Tuning a minibinder against a Phd/YefM antitoxin

The target is a type II toxin-antitoxin system Phd/YefM family antitoxin from Hyphobacterium sp., or possibly one domain of it: MKTYTATEAKNKFGQLLDDAQREPVRIEKHGRRPMVVMTEEAYEFHLLMQQPEIREAVSEGFAQADRGETVDGRTALLRLKEEIANSAVASADD

The starting binder has 88 residues: MIEKILDKLIKVFDEEKSNLASAKVYRKKGKYYIILAGFKSSPKIFELIKEALKEELKELKKKKKGKSIKIRKYIYGDREFIEIVFEE

Computed backbone of the complex, before any changes:
């Protein structure tokens, strides 16, 4: 993670924004808590992954893909549609 | 609305002959979350999904001010997934 001082962030704001496109950027100022600048997409990803059910679904999907354990998308989505009709989703709700 | 959205997603993936590792739906606090993961990365699939669901987006805006379908692609390392979120 690249770190800017407050003065550097002020003087090089355009460069800071370009750097933030690649990975989150930290801003420091003496006497203040550090701040992070990130893309809106990075922020939304962080919020989404705070939900355990979604984190598990994404992680399992990635692991299955890495092992070559995929099915055609039509079949996968038809299974999902059937699960919803049987109220399987409602039983996992809080 | 969820069944209409799923029917359109089924058409997109069938026509593109695209694979999936995971397709899940979660309902939490009045929102549906559709998570699609483990497909081959393709700008075409994401754009086709957005186009296919364009009318559902209009319908939600028309019925309930400020509500919409959010369709987002997330990239995590060299992998990606698609999230579709909407309120019923």
């Amino acid at each position: 993670m690249k770190t800017y001082t407050a003065t550097e962030a002020k003087n090089k704001f355009g460069q800071l924004l370009d750097d933030a496109q690649r990975e989150p950027v930290r801003i420091e100022k003496h006497g203040r808590r550090p701040m992070v600048v990130m893309t809106e997409e990075a922020y939304e990803f962080h919020l989404l992954m705070q939900q355990p059910e979604i984190r598990e679904a994404v992680s399992e999907g990635f692991a299955q893909a890495d092992r070559g354990e995929t099915v055609d998308g039509r079949t996968a989505l038809l299974r999902l549609k059937e699960e919803i009709a049987n109220s399987a989703v409602a039983s996992a709700d809080d | 609305m969820i069944e209409k959205i799923l029917d359109k997603l089924i058409k997109v993936f069938d026509e593109e002959k695209s694979n999936l590792a995971s397709a899940k739906v979660y309902r939490k606090k009045g929102k549906y979350y559709i998570i699609l993961a483990g497909f081959k990365s393709s700008p075409k699939i994401f754009e086709l999904i957005k186009e296919a669901l364009k009318e559902e987006l209009k319908e939600l805006k028309k019925k309930k001010k400020g509500k919409s379908i959010k369709i987002r692609k997330y990239i995590y390392g060299d992998r990606e997934f698609i999230e579709i979120v909407f309120e019923e």

The site runs from the target's helical stretch between Glu41 and Asp66, through a loop around Val71 and a helix from Gly73 to Ala85, into the tail. The binder lays its first helix against that last helix, the following loop against the target's loop, and a four-stranded sheet mostly against the earlier stretch.

Every structure and every change in binding here is computed, not measured. Each design makes swaps in the best binder so far, called the reference, which stays in place unless a design beats it.

1. In which direction does K28P + E80L push binding? Nowhere; the prediction stays put. The binder's Lys28, on strand 1, only grazes the target's Gln51, Glu53 and Asp94, and proline makes no lasting contact. On strand 4, glutamate and leucine alike just brush the target's Phe62, so little is at stake.

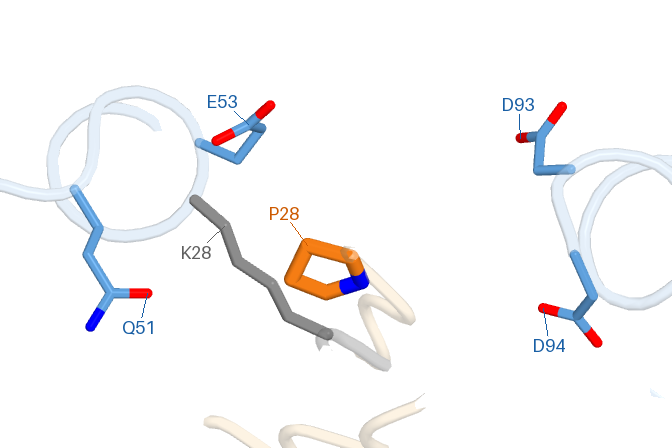
K28P near the target's Gln51, Glu53, Asp93 and Asp94, with the old side chain gray, the new one orange and target residues blue. Each close-up shows one of several predicted models, with close polar atoms joined by dashes; only those that persist from model to model count as bonds in the text.

2. Is D7E + S18M worth pursuing? Not for predicted binding, which is about unchanged. Glutamate keeps the binder helix's salt bridge to the target's Lys81. Loop position 18 hydrogen-bonds to the target's Gly73 through its backbone, which methionine does as readily as serine.

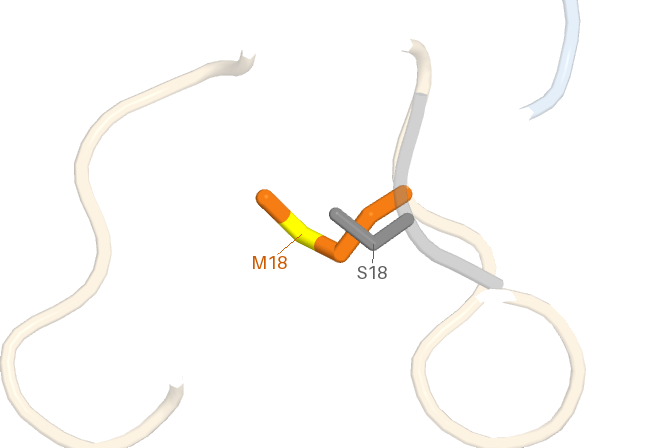
S18M, with no target residue close enough to be drawn.

3. Would Y74F + Y76L bind less well than the reference? No, about as well, by prediction. Both swaps sit on strand 3. Phenylalanine lets go of the target's Glu44 but keeps Phe45 and Leu48, while leucine leaves Phe45 and keeps Phe62. The hydrophobic patch stays partly covered, which apparently suffices.

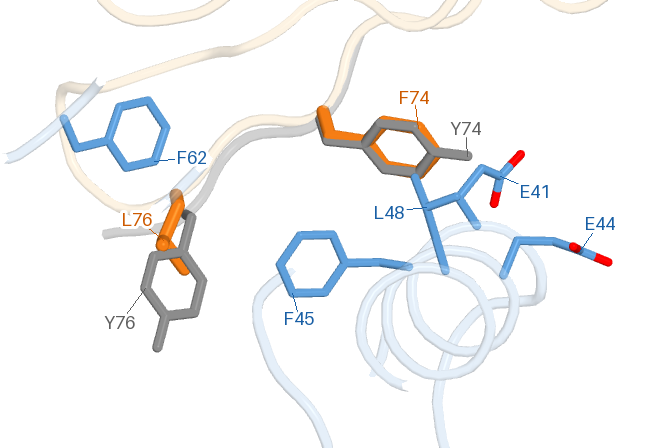
Y74F + Y76L beside the target's Glu41, Glu44, Phe45, Leu48 and Phe62.

4. How does L6R + F81W fare against the reference? It is predicted to fare worse. The binder's Leu6 had rested against the target's Lys81, and its Phe81, on strand 4, among the target's Phe45, Leu48, Val58 and Phe62. The new complex is too uncertain to read contacts from. Arginine may repel the lysine, or tryptophan may crowd the patch.

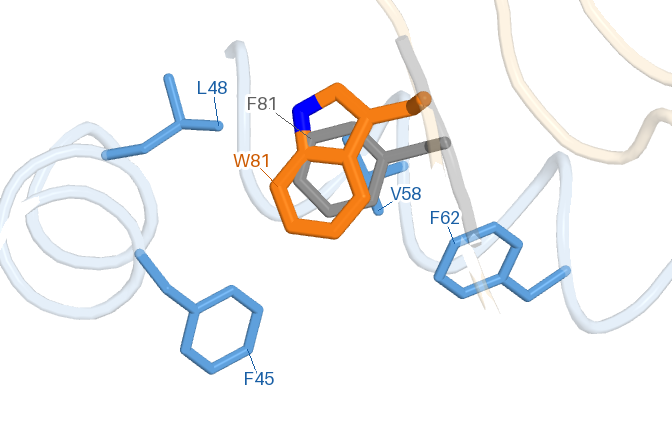
F81W with the target's Phe45, Leu48, Val58 and Phe62.

5. If the reference acquires N19L + F81M, which way would binding move? Probably nowhere; the prediction is flat. Leucine in the binder's loop gives up a hydrogen bond to the target's Thr70 and contact with Val71, touching Asp72 instead. Methionine misses the target's Leu48 but still meets Phe45, Val58 and Phe62, so a flexible hydrophobic chain seems able to replace the ring.

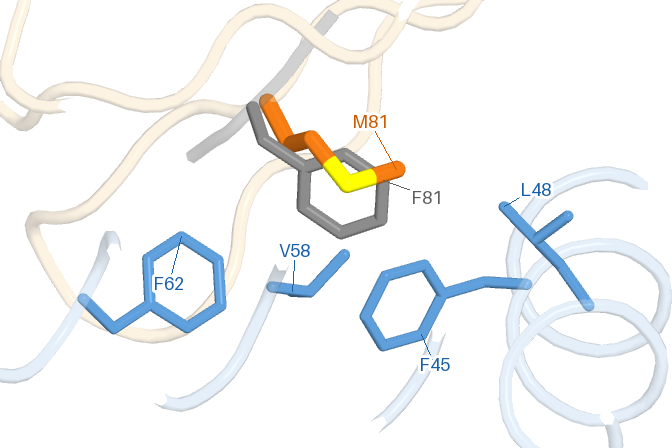
F81M among the target's Phe45, Leu48, Val58 and Phe62.

6. Where does L20Q + Y26H push binding? Neither up nor down, in the prediction. Glutamine leaves the target's Gly73, Ala76 and Leu77 for Thr70, Val71 and Asp72, hydrogen-bonding to Thr70. The backbone bonds to the target's Gly73 and Val71 each shift one residue along the binder, which may compensate. On strand 1, histidine stays against the target's Glu53 and Ile54 but loses Ala57 and tyrosine's hydrogen bond to the Glu53 backbone.

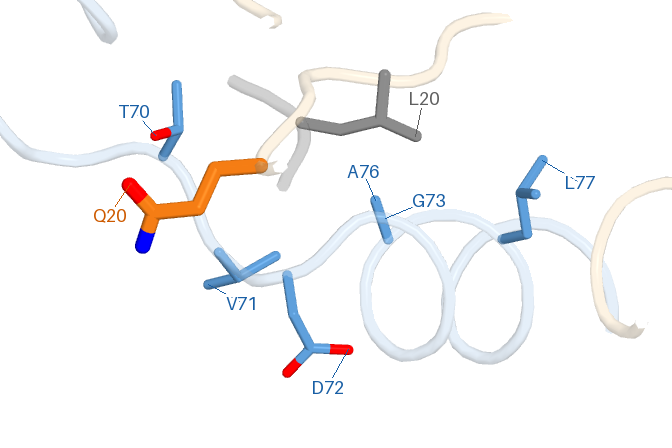
L20Q beside the target's Thr70 to Gly73, Ala76 and Leu77.

7. Is N19I + V25I worth pursuing for binding? Not on this prediction, which hardly moves. Isoleucine at 19 touches the target's Thr70 and Val71 without asparagine's hydrogen bond. At 25, on strand 1, the extra carbon finds no new partner beyond the target's Leu80, Ile84 and Val89.

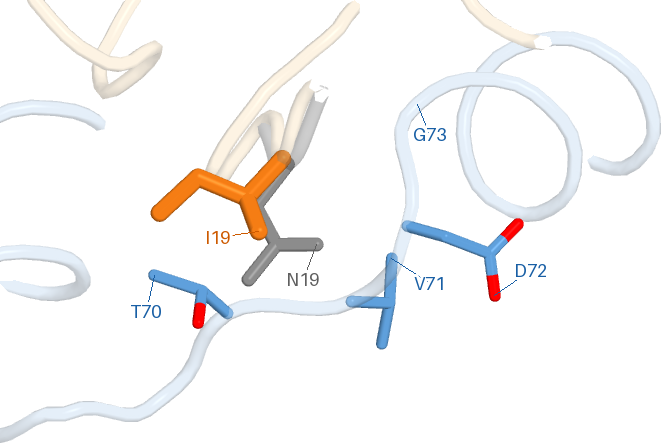
N19I next to the target's Thr70, Val71, Asp72 and Gly73.

8. Would I2W + Y26L bind less well than the reference? No, it is predicted to bind better, and it becomes the reference. At the start of the binder's helix, isoleucine reached only the target's Ile84, whereas tryptophan's broad ring spans Lys81, Ile84 and Ala85. The binder's Leu6 also gains the target's Leu80 and Ile84. Leu26 keeps the target's Glu53 and Ile54 but drops Ala57 and the hydrogen bond. Fuller burial of the target's helix is a plausible cause, though either swap could contribute.

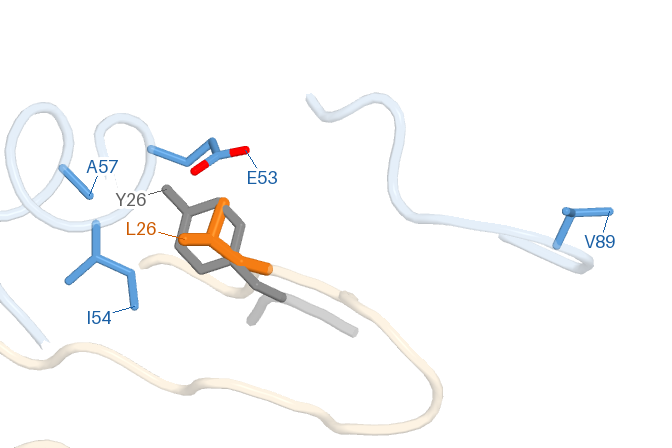
Y26L with the target's Glu53, Ile54, Ala57 and Val89.

9. How does S22L + R27L compare with this new reference? About equally, as modelled. On strand 1, Leu22 settles against the target's Ala57 and Gly61, which serine only skimmed. Leu27 trades arginine's contact with the target's Val89 for backbone hydrogen bonds to Ala90 and Ala92. The contacts don't explain why these additions bring no gain.

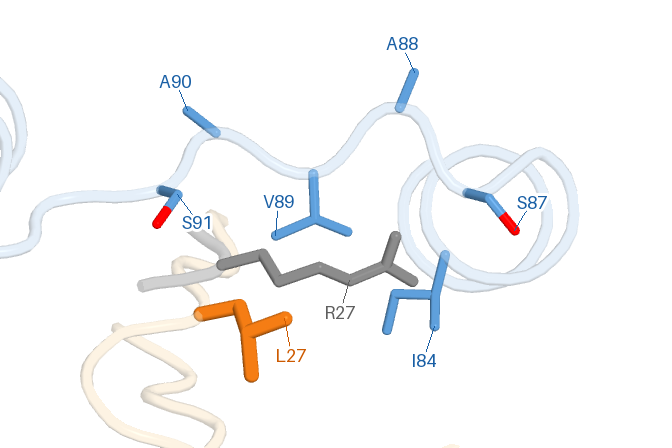
R27L alongside the target's Ile84 and Ser87 to Ser91.

10. Suppose the reference acquires S18A + A37I: which way would binding move? Upward, the prediction says, and both swaps are carried forward. Ala18 keeps the backbone bond to the target's Gly73. On strand 2, isoleucine retains alanine's contacts with the target's Gly61 and Phe62 and reaches Val58 too. Glycine leaves room on a helix surface, and a branched hydrophobic chain may fill it better, though neither swap is tested alone.

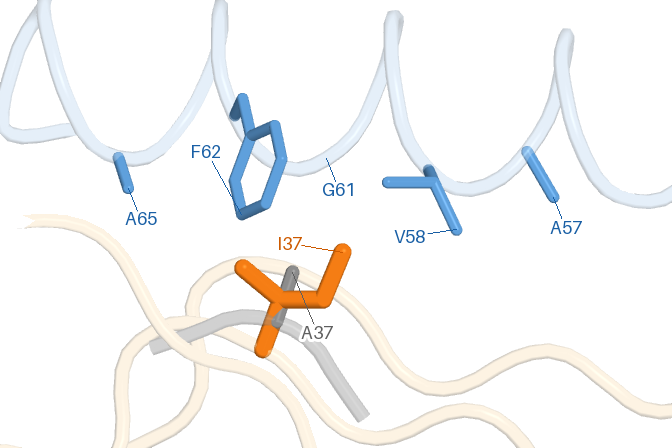
A37I facing the target's Ala57, Val58, Gly61, Phe62 and Ala65.

11. In which direction does I10V + Y33M push binding? Predicted binding stays about where it is. The smaller valine in the binder's helix still touches the target's Leu77 and Leu78. Methionine on strand 2 keeps the target's Ile54 and adds Leu48. Both positions remain hydrophobic, which may be what counts.

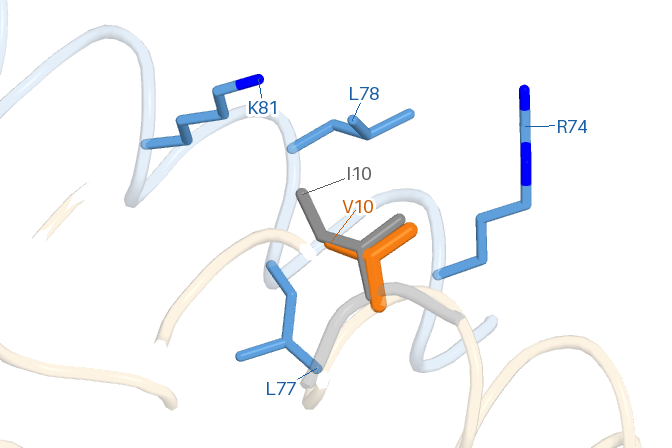
I10V near the target's Arg74, Leu77, Leu78 and Lys81.

12. Is E3L + K28H worth pursuing for binding? No, it is predicted to bind worse. Leucine in the binder's helix still touches the target's Lys81 but cannot form Glu3's salt bridge. The binder's Lys28, which in this reference hydrogen-bonds to the target's Gln51 and touches Ala92, gives way to a histidine lying against Leu48 and Gln51 without that bond. The lost polar links may matter, as may the binder's Leu6 slipping off the target's Leu80 and Ile84.

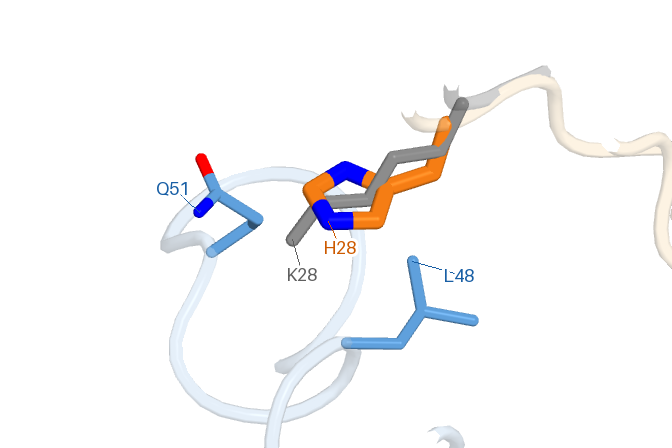
K28H near the target's Leu48 and Gln51, with the old binder laid onto the new pose.

13. Would L9F + Y32E bind less well than the reference? Yes, the prediction is weaker. Helix position 9 is marginal to the target's Leu77 with either side chain. On strand 2, Tyr32 had covered the target's Ile84, and glutamate, poorly suited to a greasy surface, finds no stable partner. The binder's Trp2 and Leu6 lose the target's Ala85 and Ile84 respectively, and its Glu3 loses the salt bridge, suggesting that this whole end loosens.

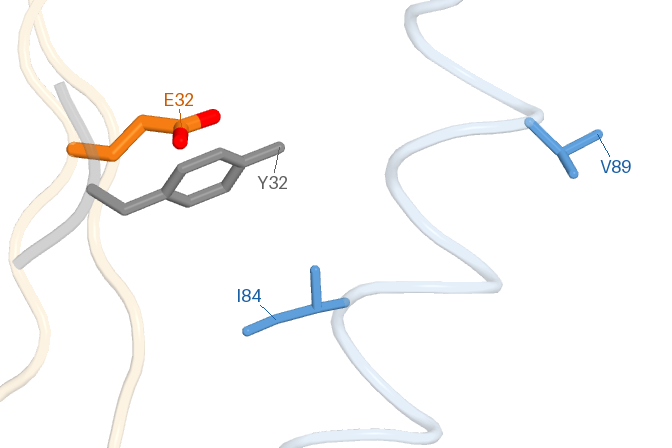
Y32E beside the target's Ile84 and Val89.

14. How does V25A + E83R fare against the reference? It is predicted to fare about equally. Alanine loses the target's Glu83 but still reaches Leu80, Ile84 and Val89. The binder's own position 83, on strand 4, touches the target's Leu48 with either charge, probably through the side chain's carbon stem.

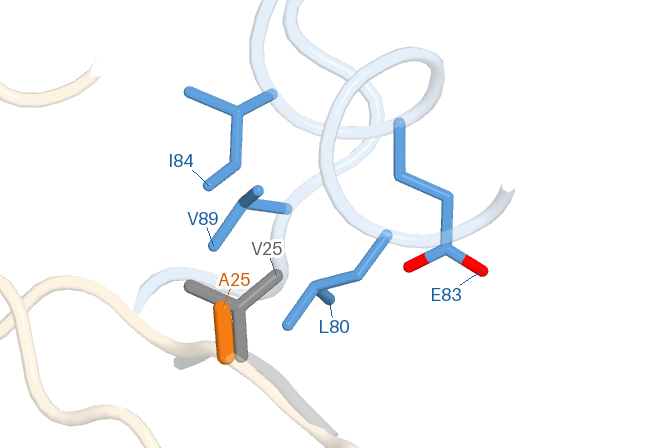
V25A with the target's Leu80, Glu83, Ile84 and Val89.

15. If the reference acquires F13K + V25M, where would binding go? Far downward, by prediction. Phe13, in the binder's helix, had lain over the target's Gly73 and Leu77, and lysine holds no contact there. Methionine keeps the target's Leu80 and Ile84 but loses Glu83 and Val89. Since position 25 tolerates alanine and isoleucine, replacing the ring with a charge looks the likelier cause, though methionine may share the blame.

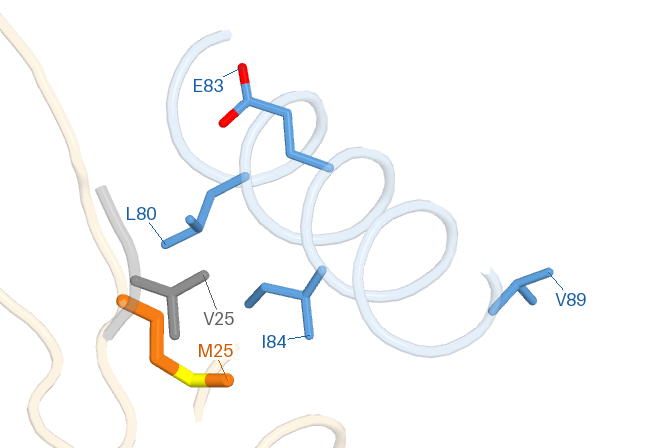
V25M with the target's Leu80, Glu83, Ile84 and Val89.

16. In which direction does Y32F + I37Y push binding? Downward, as computed. Phe32 still covers the target's Ile84. Tyr37 keeps the target's Val58, Gly61 and Phe62 and even hydrogen-bonds to the backbone of Ala57 and Val58. Yet the binder's Leu6 loses the target's Leu80 and Ile84. The ring may be too bulky at 37, but the local contacts don't explain the drop.

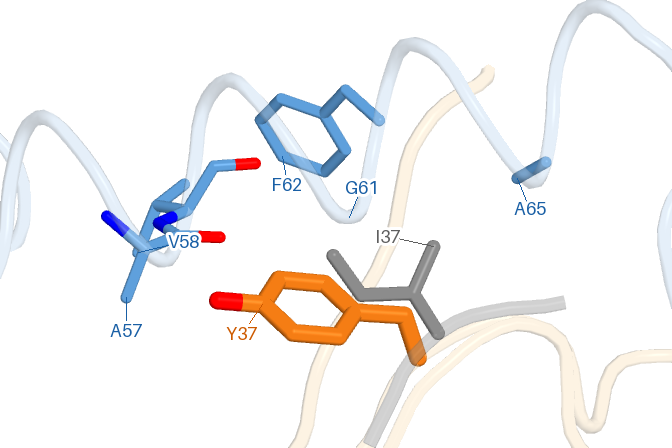
I37Y against the target's Ala57, Val58, Gly61, Phe62 and Ala65.

17. Is N19G + K29E worth pursuing? Not for binding; the prediction is essentially unchanged. Glycine reduces asparagine's contact with the target's Val71 to a faint touch, again suggesting that side chain 19 matters little. Loop position 29 keeps no regular contact with the target as lysine or glutamate.

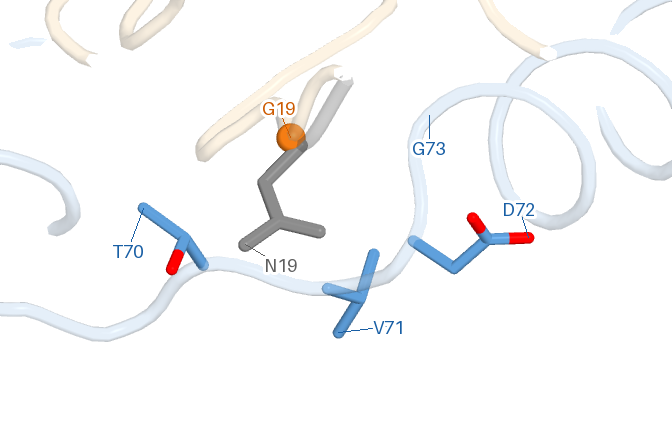
N19G near the target's Thr70, Val71, Asp72 and Gly73.

18. Would W2I + L20F bind less well than the reference? Yes, less well, according to the prediction. Going back to isoleucine keeps the target's Ile84 but gives up Ala85, and the binder's Glu3 loses its salt bridge to the target's Lys81. Phe20 retains leucine's contacts and adds packing against the target's Val71 and Ala76. The result fits a useful role for tryptophan, though phenylalanine could also be at fault.

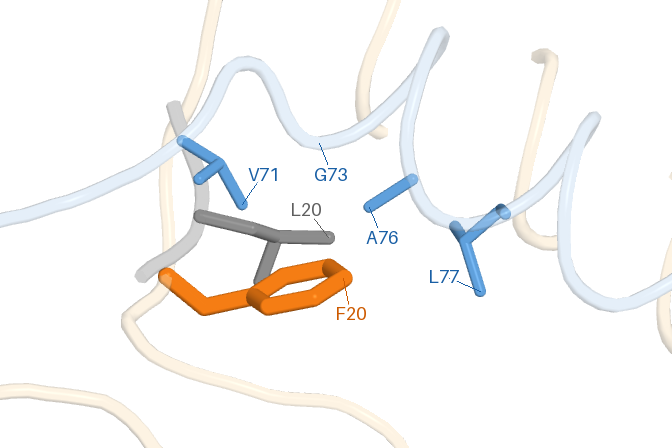
L20F among the target's Val71, Gly73, Ala76 and Leu77.

19. How does D14E + Y76R fare against the reference? It is predicted to fare better, and becomes the reference. In the binder's helix, aspartate merely touched the target's Arg74, while the longer glutamate forms a salt bridge with it. Arg76 keeps tyrosine's contact with the target's Phe45, adds Phe62 and forms a salt bridge to Glu41. Both swaps pair charges beside hydrophobic surface, a likely source of the gain, although their shares are unknown.

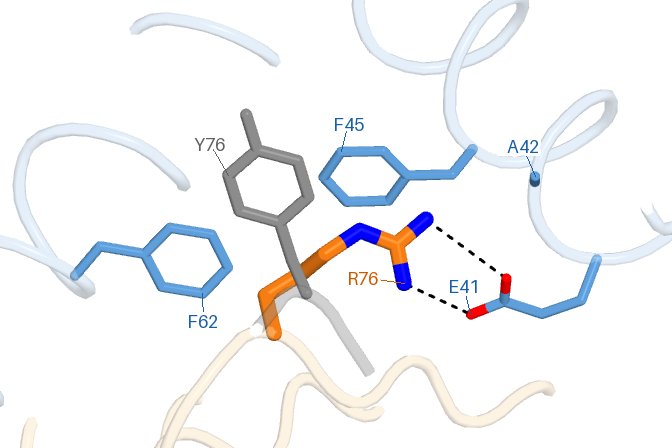
Y76R with the target's Glu41, Ala42, Phe45 and Phe62.

The best design overall carries I2W + D14E + S18A + Y26L + A37I + Y76R. It is predicted to bind far better than the start, with a confidently modelled interface: MWEKILDKLIKVFEEEKANLASAKVLRKKGKYYIILIGFKSSPKIFELIKEALKEELKELKKKKKGKSIKIRKYIRGDREFIEIVFEE

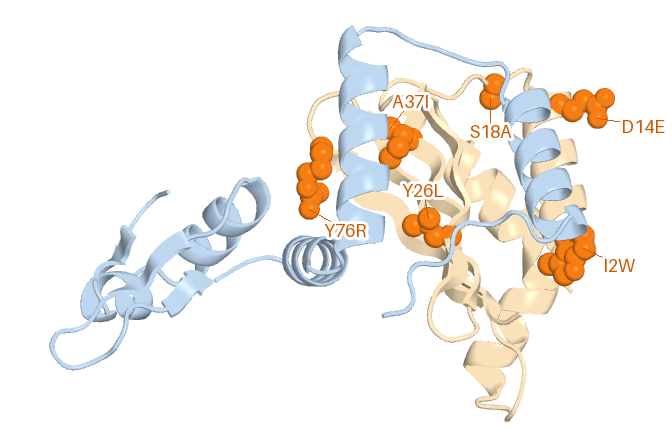
The final complex, with the target pale blue, the binder pale orange and side chains that differ from the start as orange spheres.

So what does this target want? Swaps come in pairs, so single positions are judged by inference, but the predictions favor covering two hydrophobic surfaces. One is the target's helix from Gly73 to Ala85, met by the binder's Trp2, Leu6, Ile10, Phe13, Val25 and Tyr32. Rings appear to suit 2, 13 and 32, while 10 and 25 accept smaller aliphatic side chains. The other is the target's Phe45, Leu48, Ile54, Val58 and Phe62, met by the binder's Leu26, Tyr33, Ile35, Ile37, Tyr74 and Phe81. Medium-sized hydrophobic residues do well at 26 and 37, and methionine can stand in at 33 and 81.

Around the edges, the predictions favor complementary charges: acidic binder residues at 3 and 7 for the target's Lys81 and at 14 for its Arg74, and arginines at 76 and 79 for its Glu41 and Asp66. The binder's loop at 18 to 20 holds on largely through its backbone and tolerates varied side chains.

The swaps to avoid, each seen in a design predicted to bind worse, are charges at binder positions 6, 13 and 32, bulkier rings at 20, 37 and 81, shrinking Trp2, and giving up the polar links of Glu3 and Lys28 together.